Researcher: One proline in a loop of the target lies against several binder side chains at once. The target is a bacterial ChrR-like cupin domain-containing protein, and the design is a 74-residue minibinder.

Target: MCPSGVARNLIWPGLFLVAGGVVSAQTARTGVRIVTPSDIQWVPVPGYPSGYTRMMLEGKADEPGAHTYRVRIPAGFRVEPHTHPADERITVLQGPWYLGLGESFDTSRLKALPTGSFVIIPAGTPHFNSTENEAIVQVHGVGVVSITFVSTKRERH

Starting design: MDIEDYELAVIMAEAIGLEASLEETDDGLYLILVTDDGQEFIAKLIEEDDEYLIFKASLNDEVNIITFKKKEEE

This is the structural model for those sequences.
């Protein structure tokens, strides 16, 4: 009688259900993507001051096409007046997030947008924003993700 | 590159809390951006026309497209 030798080949193939977090690179346009808050991996946004972090949920920042990303903005942060080349569809996930319209940063023009707010900022619209406490916004749009700072007046010398 | 356009890009980067310097290389024009906690980003000039300078800032696999409007002196 042979002793039962149990071959414990518990190696699972790598093809399973999406395990949560960032959707794996094999997903297609019709694939299901699920990202929970604990799956977010915040990384620095190149060219922004310290603490301004982002995770791309859909698309790549430097490519055309649909994109979705979340930004975590530190307390007391300020983004100077700027525009975008594409419409921004912004959902406030953790507010308040302060938004003002115009080419000059003016605190009297800031509107507090609480958690759950939704804003569409059309392409080319000058705006500025700030935080008092940490905020999180989600942005959806189509096109390259870019920022165009409005020229500030400089004295000639 | 016009020195006044460089000055504007540096001034705008500094206005948002970054140290900035320009570096011209055989491979092109770069802005070197440094945060207040010492993080360095390299931003390559990828496009330029009469109105805009367009830089691509990178860190590892992350990118950010930053555009500066050129001086409107005429």
């Amino acid at each position: 009688m042979c002793p039962s030798g149990v071959a414990r080949n518990l190696i699972w193939p790598g093809l399973f259900l999406v395990a949560g977090g960032v959707v794996s690179a094999q997903t297609a346009r019709t694939g299901v993507r699920i990202v929970t808050p604990s799956d977010i991996q915040w990384v620095p946004v190149p060219g922004y001051p310290s603490g301004y972090t982002r995770m791309m949920l859909e698309g790549k920042a430097d490519e055309p096409g649909a994109h979705t990303y979340r930004v975590r903005i530190p307390a007391g942060f300020r983004v100077e007046p700027h525009t975008h080349p594409a419409d921004e569809r912004i959902t406030v996930l953790q507010g308040p997030w302060y938004l003002g319209l115009g080419e000059s940063f003016d605190t009297s023009r800031l509107k507090a947008l609480p958690t759950g707010s939704f804003v569409i900022i059309p392409a080319g619209t000058p705006h500025f924003n700030s935080t008092e406490n940490e905020a999180i916004v989600q942005v959806h749009g189509v096109g390259v993700v870019s920022i165009t700072f409005v020229s500030t007046k400089r004295e000639r010398h | 590159m016009d020195i006044e356009d460089y000055e504007l890009a540096v001034i705008m980067a500094e206005a948002i809390g970054l140290e900035a310097s320009l570096e011209e290389t055989d491979d092109g024009l770069y802005l070197i951006l440094v945060t207040d906690d010492g993080q360095e980003f390299i931003a390559k000039l990828i496009e330029e026309d009469d109105e805009y300078l367009i830089f691509k800032a990178s860190l590892n696999d992350e990118v950010n497209i930053i555009t500066f409007k050129k001086k409107e002196e005429e």

How does it sit?

Modeller: The binder's fifth strand pairs with the target strand from Ile147 to Phe149, while its sheet meets the loop around that proline, Pro46. Every structure and outcome here is computed, and none is confirmed by experiment. Edits carry forward only when a variant beats the running best, initially the starting design.

Researcher: Take E4K, L8I, D36N and K71M. Binder Asp36 hydrogen-bonds to target Ser50, Leu8 grazes target Thr152, and Glu4 and Lys71 have no steady partner. Does the modelled complex tighten or loosen?

Modeller: Neither; it is about the same, so the edits are dropped. Binder Asn36 keeps the bond to Ser50, which suggests that a charge is unnecessary there.

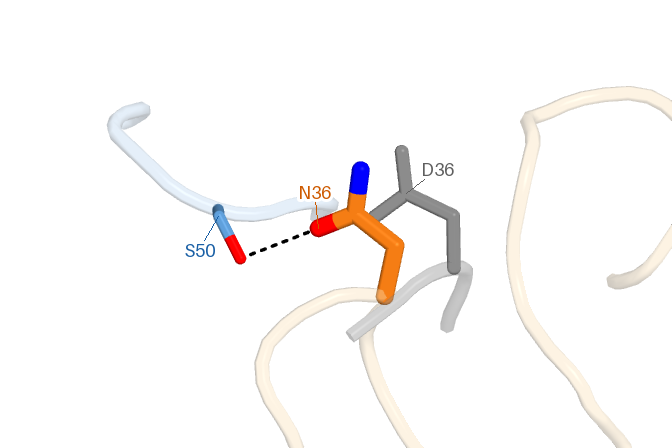
D36N beside target Ser50, with the old side chain gray, the new one orange and target residues blue. Throughout, dashed lines are the polar contacts of just the one model drawn; the description keeps to bonds found in a majority of the models.

Researcher: Consider F41M, V63I, N64L and E73T. Binder Phe41 covers target Pro46 and Gly47, Val63 meets target Arg54 and Asp62, and Glu73 is free. Asn64 touches target Val45, Pro46 and Tyr48, bonding to Pro46's backbone. Is predicted affinity lost?

Modeller: Yes. Binder Met41 and Ile63 keep their partners, but Leu64, though it reaches target Val145, cannot make that hydrogen bond. This may contribute, but no edit is isolated.

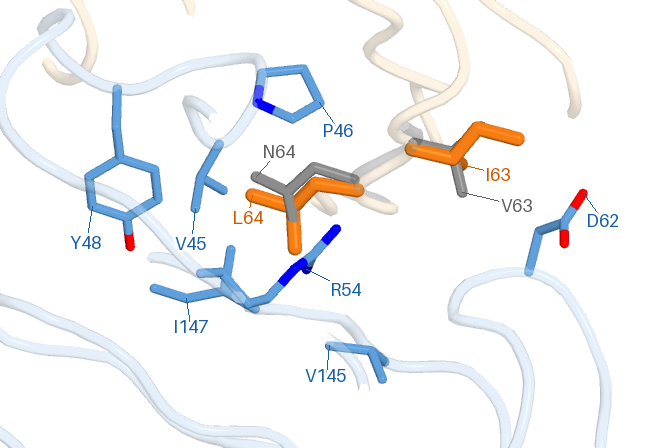
N64L and V63I with target Pro46, Tyr48, Arg54 and Asp62.

Researcher: With L33T, where binder Leu33 only brushes target Gly47, does the model hold on as well as before?

Modeller: No, less well. Thr33 still brushes Gly47, but binder Ile66 loses it. Perhaps leucine supports the neighbouring side chains better than a small polar residue can.

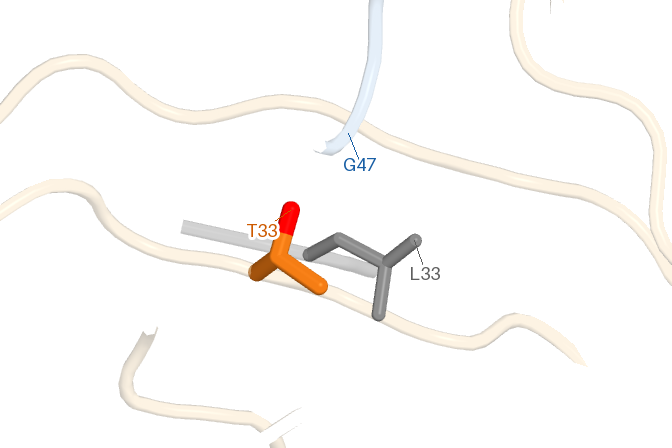
L33T near target Gly47.

Researcher: Classify the predicted effect of M12D, V63K, N64I and I66R. Binder Met12 rests on target Phe149, Ser151 and Thr152, and Ile66 on target Gly47, Ile147 and Phe149. Val63 and Asn64 lie by target Arg54 and Pro46, respectively.

Modeller: Strongly affinity-reducing, with no reliable placement of the binder. Putting charges against the hydrophobic Phe149 patch is a plausible cause, though the edits cannot be separated.

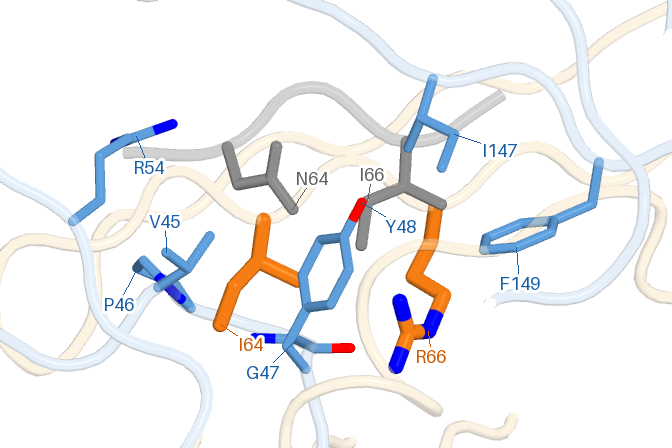
N64I and I66R laid onto the earlier pose, with target Pro46, Ile147 and Phe149.

Researcher: Now I16K, F41Y, E62I and I65Y. Binder Ile16 touches target Glu80 and Phe149, and Phe41 covers the Pro46 loop. Glu62 forms a salt bridge with target Arg54, while Ile65 pairs with target Ile147 and touches Asp62, Val144 and Ser146. Is the computed complex tighter or looser?

Modeller: Much looser, and its arrangement is uncertain. Removing the salt bridge or crowding the paired strand could each be responsible.

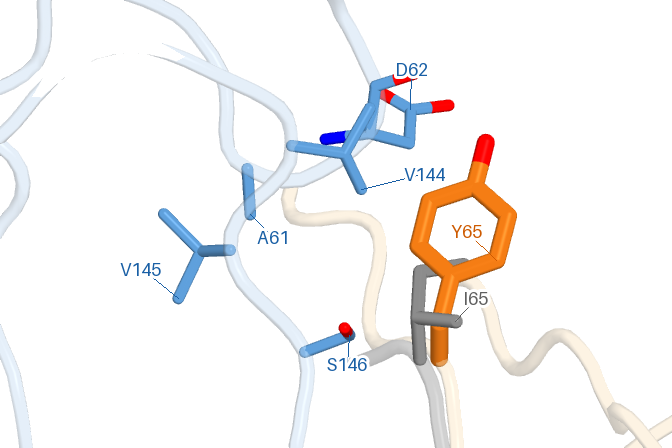
I65Y laid onto the earlier pose, with target Asp62, Val144 and Ser146.

Researcher: Does I16V, which shortens the binder helix residue against target Glu80 and Phe149, lose affinity in the model?

Modeller: Yes. Val16 keeps both partners, but binder Ile66 again loses target Gly47. The smaller side chain probably fills this space less completely.

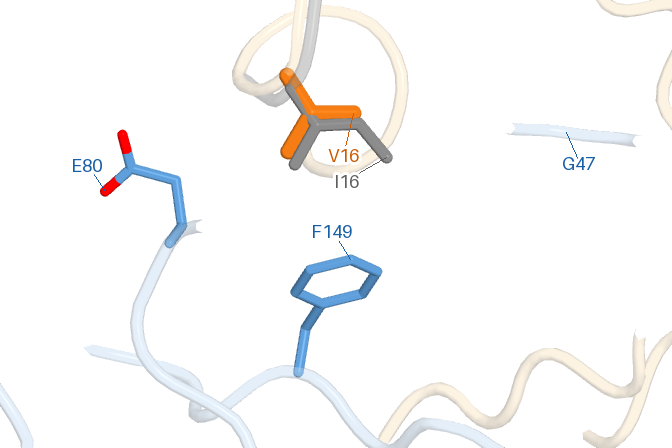
I16V with target Gly47, Glu80 and Phe149.

Researcher: N64P replaces the binder asparagine bonded to target Pro46's backbone. Is the variant expected to hold on as well?

Modeller: No, far less well, and no dependable pose emerges. Proline has neither the side-chain amide nor a backbone NH, and probably distorts the strand that pairs with the target.

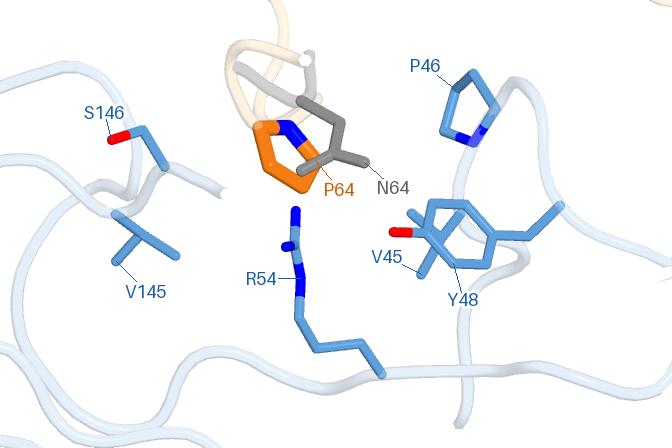
N64P with target Val45, Pro46 and Tyr48.

Researcher: Binder Leu18 lies in a loop against target Gly47 and Pro49. How is L18Q classified by the prediction?

Modeller: Affinity-reducing. Gln18 bonds to Gly47's backbone and touches target Tyr48 and Pro49, but binder Ile65 and Ile66 lose some packing. The new bond apparently does not repay the loss of leucine's nonpolar surface.

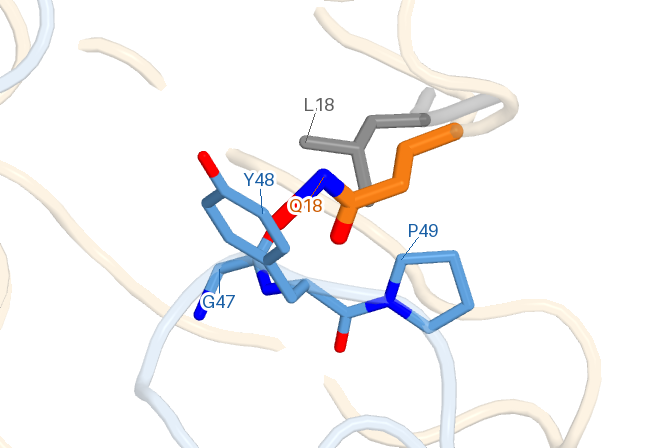
L18Q with target Gly47, Tyr48 and Pro49.

Researcher: Binder Ala57, on the fourth strand, sits against target Pro46. Does A57K tighten or loosen the modelled complex?

Modeller: It loosens it greatly, leaving no trustworthy pose. A long, charged side chain probably fits poorly so close to the proline ring.

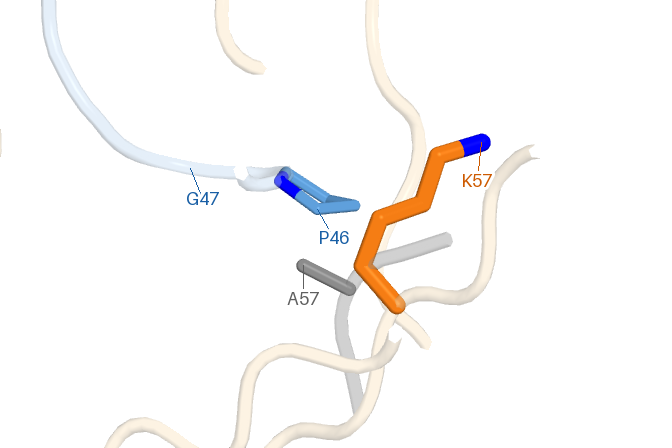
A57K laid onto the earlier pose, with target Pro46 and Gly47.

Researcher: A57Y changes the same contact with Pro46, and K71W replaces the binder's unengaged loop lysine. Does predicted affinity fall?

Modeller: Yes, and the binder's position becomes uncertain. Tyrosine may be too large at 57, but the tryptophan's share is unknown.

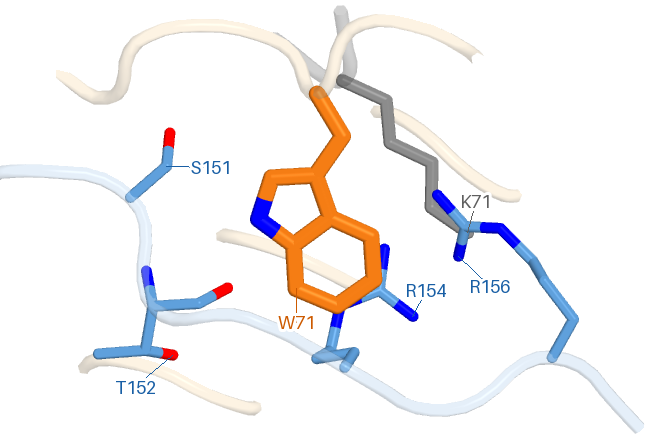
K71W laid onto the earlier pose, with target Ser151, Arg154 and Arg156.

Researcher: Take L59Q with I66R. Binder Leu59 touches target Pro44, and Ile66 sits among target Gly47, Ile147 and Phe149. Does the model hold on as before?

Modeller: No, far less well, with no settled pose. Both edits make nonpolar contacts polar. Arginine at 66 is suspect, though never seen alone.

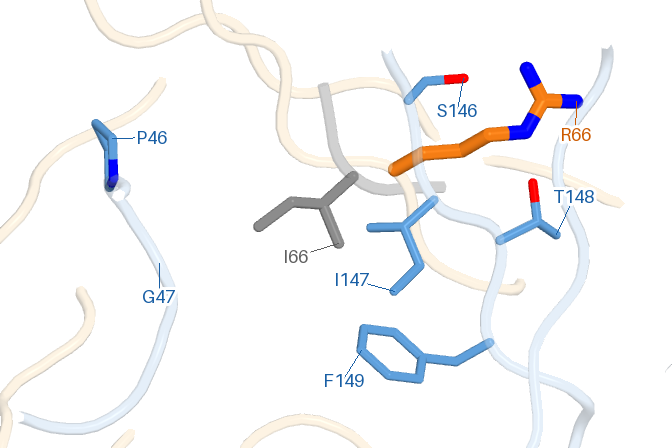
I66R laid onto the earlier pose, with target Gly47, Ile147 and Phe149.

Researcher: Classify the computed effect of E62R with E73L. Binder Glu62 touches target Val43 and Pro46 and pairs with Arg54; Glu73 has no steady contact.

Modeller: Strongly affinity-reducing, without a convincing pose. The likely reason is that binder Arg62 replaces attraction to target Arg54 with repulsion, although E73L may contribute.

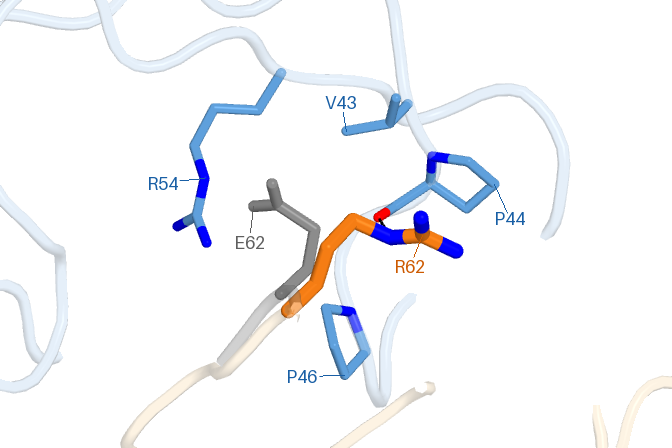
E62R with target Val43, Pro46 and Arg54.

Researcher: Consider F41I, S58Y, I65S and T67Q. Binder Phe41 covers target Pro46, which Ser58 grazes. Ile65 and Thr67 make backbone bonds to the target strand and touch its Ser146 and Thr148, respectively. Is the predicted complex tighter or looser?

Modeller: Looser, and the pose is unresolved. Isoleucine and threonine branch near the backbone and favor strands, so replacing them may weaken the pairing. The other edits could matter too.

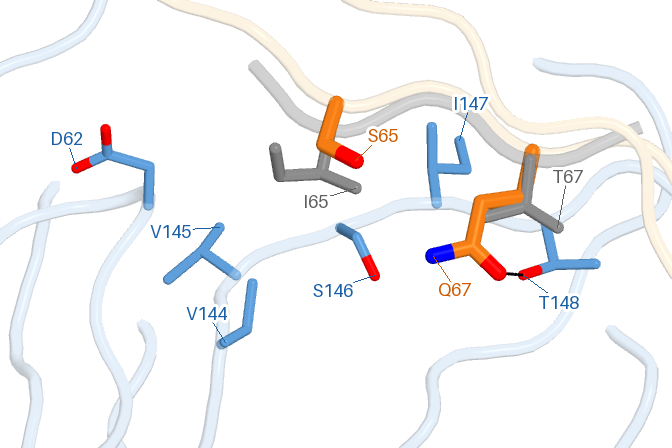
T67Q and I65S with target Val144, Ser146, Ile147 and Thr148.

Researcher: N64Q lengthens the binder amide that touches target Val45 and Tyr48 and bonds to Pro46. Is affinity lost in the model?

Modeller: No, it gains affinity and becomes the running best. Gln64 keeps the packing and trades the Pro46 bond for bonds to target Arg54 and Val145's backbone. The extra methylene seems to bring the amide within reach of better partners.

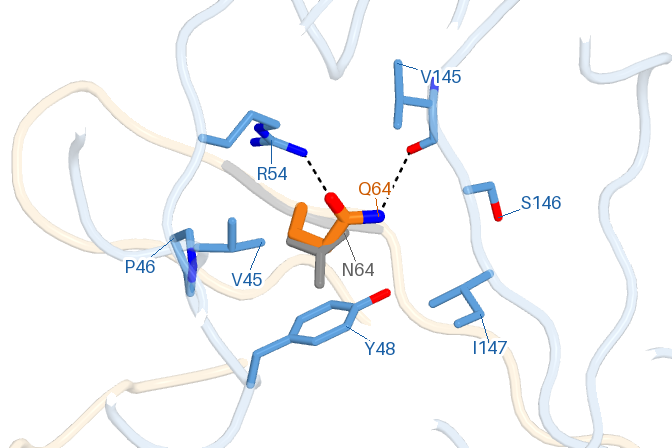
N64Q with target Pro46, Tyr48, Arg54 and Val145.

Researcher: Now A15K and L59Y. Binder Ala15 just reaches target Glu80, and Leu59 touches target Pro44. Is this variant predicted to hold on as well?

Modeller: Yes, and even better, so both edits join the running best. Lys15 lies against Glu80, and Tyr59 spans Pro44 and Pro46. Aromatic rings suit proline faces and lysine suits an acidic neighbour, so either could explain the gain.

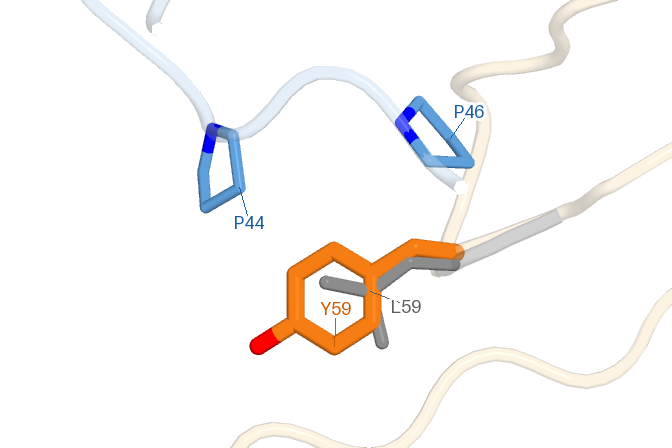
L59Y with target Pro44 and Pro46.

Researcher: How does the model classify I16M with A57V? Binder Ile16 touches target Glu80 and Phe149, and Ala57 touches target Pro46.

Modeller: Neutral, so neither is kept. Met16 additionally reaches target Tyr48, Phe77 and Val79, and Val57 stays on Pro46. The contacts do not explain why wider packing brings no gain.

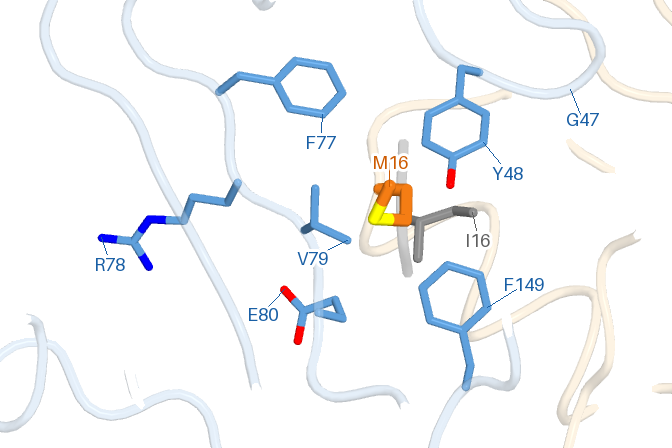
I16M with target Tyr48, Phe77, Val79, Glu80 and Phe149.

Researcher: Binder Phe41 now covers target Pro44, Pro46 and Gly47. Does F41L tighten or loosen the computed complex?

Modeller: It loosens it sharply, and the placement becomes unreliable. Leucine is still hydrophobic, so the broad, flat shape of phenylalanine probably matters against this loop.

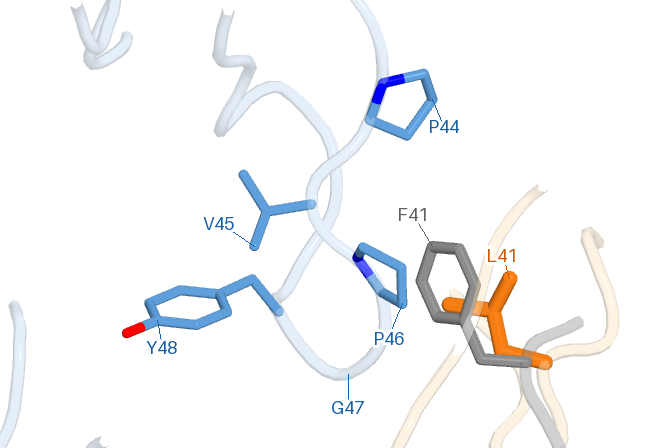
F41L laid onto the earlier pose, with target Pro44, Pro46 and Gly47.

Researcher: Take I11E, M12I, I16M and K71F. Binder Ile11 and Lys71 have no steady partner here, Met12 touches target Phe149, and Ile16 touches it and Glu80. Is predicted affinity lost?

Modeller: No, it rises, and this is the new running best. Binder Ile12 touches Glu80 and Phe149, Met16 adds target Tyr48, Pro49 and Val79, and Phe71 meets target Arg156. Glu11 makes no steady contact, and Gln64 loses Pro46 and its Val145 bond. Fuller packing may explain the gain, but I16M was neutral alongside A57V and cannot take sole credit.

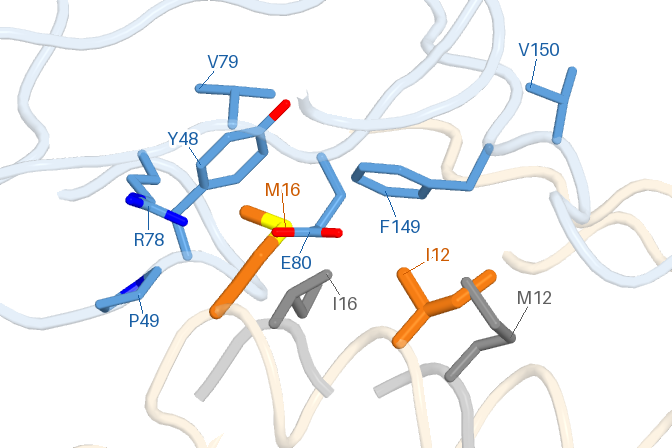
I16M and M12I with target Tyr48, Val79, Glu80 and Phe149.

Researcher: Consider L18F, V63A, Q64M and E72D. Binder Leu18 touches target Pro49, and Val63 touches target Ala61 and Asp62. Gln64 bonds to target Arg54, and Glu72 grazes target Lys153 and Arg154. Does the model hold on as well?

Modeller: No, far less well. Binder Phe18 and Met64 touch more of the target, but the bonds from position 64 to Arg54 and from binder Asp36 to target Ser50 vanish. Ala63 loses Ala61, and Asp72 has no steady partner. The lost polar contacts may outweigh the added packing, though no edit is isolated.

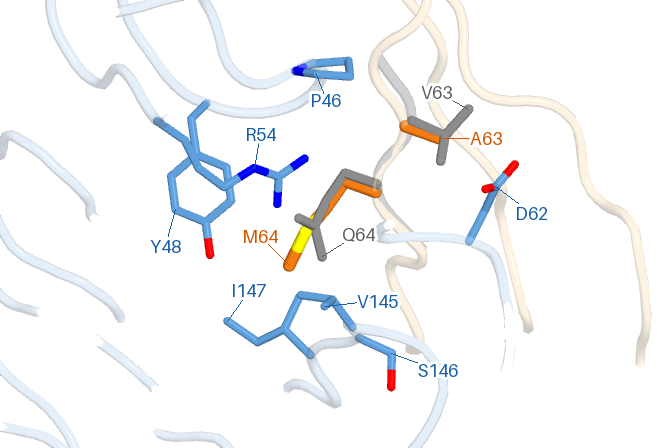
Q64M and V63A with target Tyr48, Arg54, Asp62 and Ile147.

Researcher: Which design is best overall?

Modeller: The one carrying I11E, M12I, A15K, I16M, L59Y, N64Q and K71F. It is predicted to bind far better than the start, with a confidently modelled interface.

Final design: MDIEDYELAVEIAEKMGLEASLEETDDGLYLILVTDDGQEFIAKLIEEDDEYLIFKASYNDEVQIITFKKFEEE

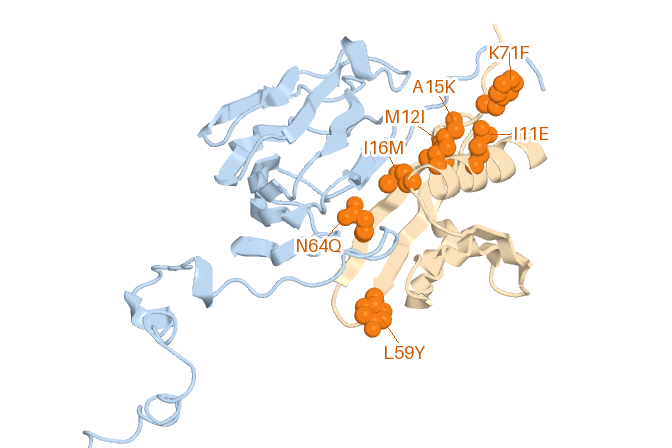
The whole final complex, target pale blue and binder pale orange, with side chains that differ from the start as orange spheres.

Researcher: What does this target want from a binder?

Modeller: The predictions favor an intact binder strand, with Ile65, Thr67 and Lys69 making backbone bonds along target Ile147 to Phe149. Around Phe149 they favor nonpolar binder side chains: Ile12, Ile66, and isoleucine or methionine at 16.

For the target's Pro46 loop, they favor binder Phe41, a compact residue at 57, and leucines at 18 and 33. Target Arg54 is best served by binder Glu62 for charge and Gln64 for hydrogen bonding. Binder Tyr59, Lys15 and Phe71 belong to improved variants, but only in combination with other edits.

The predictions argue against proline at binder position 64, lysine at 57, leucine at 41, valine at 16, and glutamine at 18 or threonine at 33. With less certainty, since those edits come in groups, they also advise against putting charge on the Phe149 patch, removing the acid at binder position 62, or making position 64 nonpolar.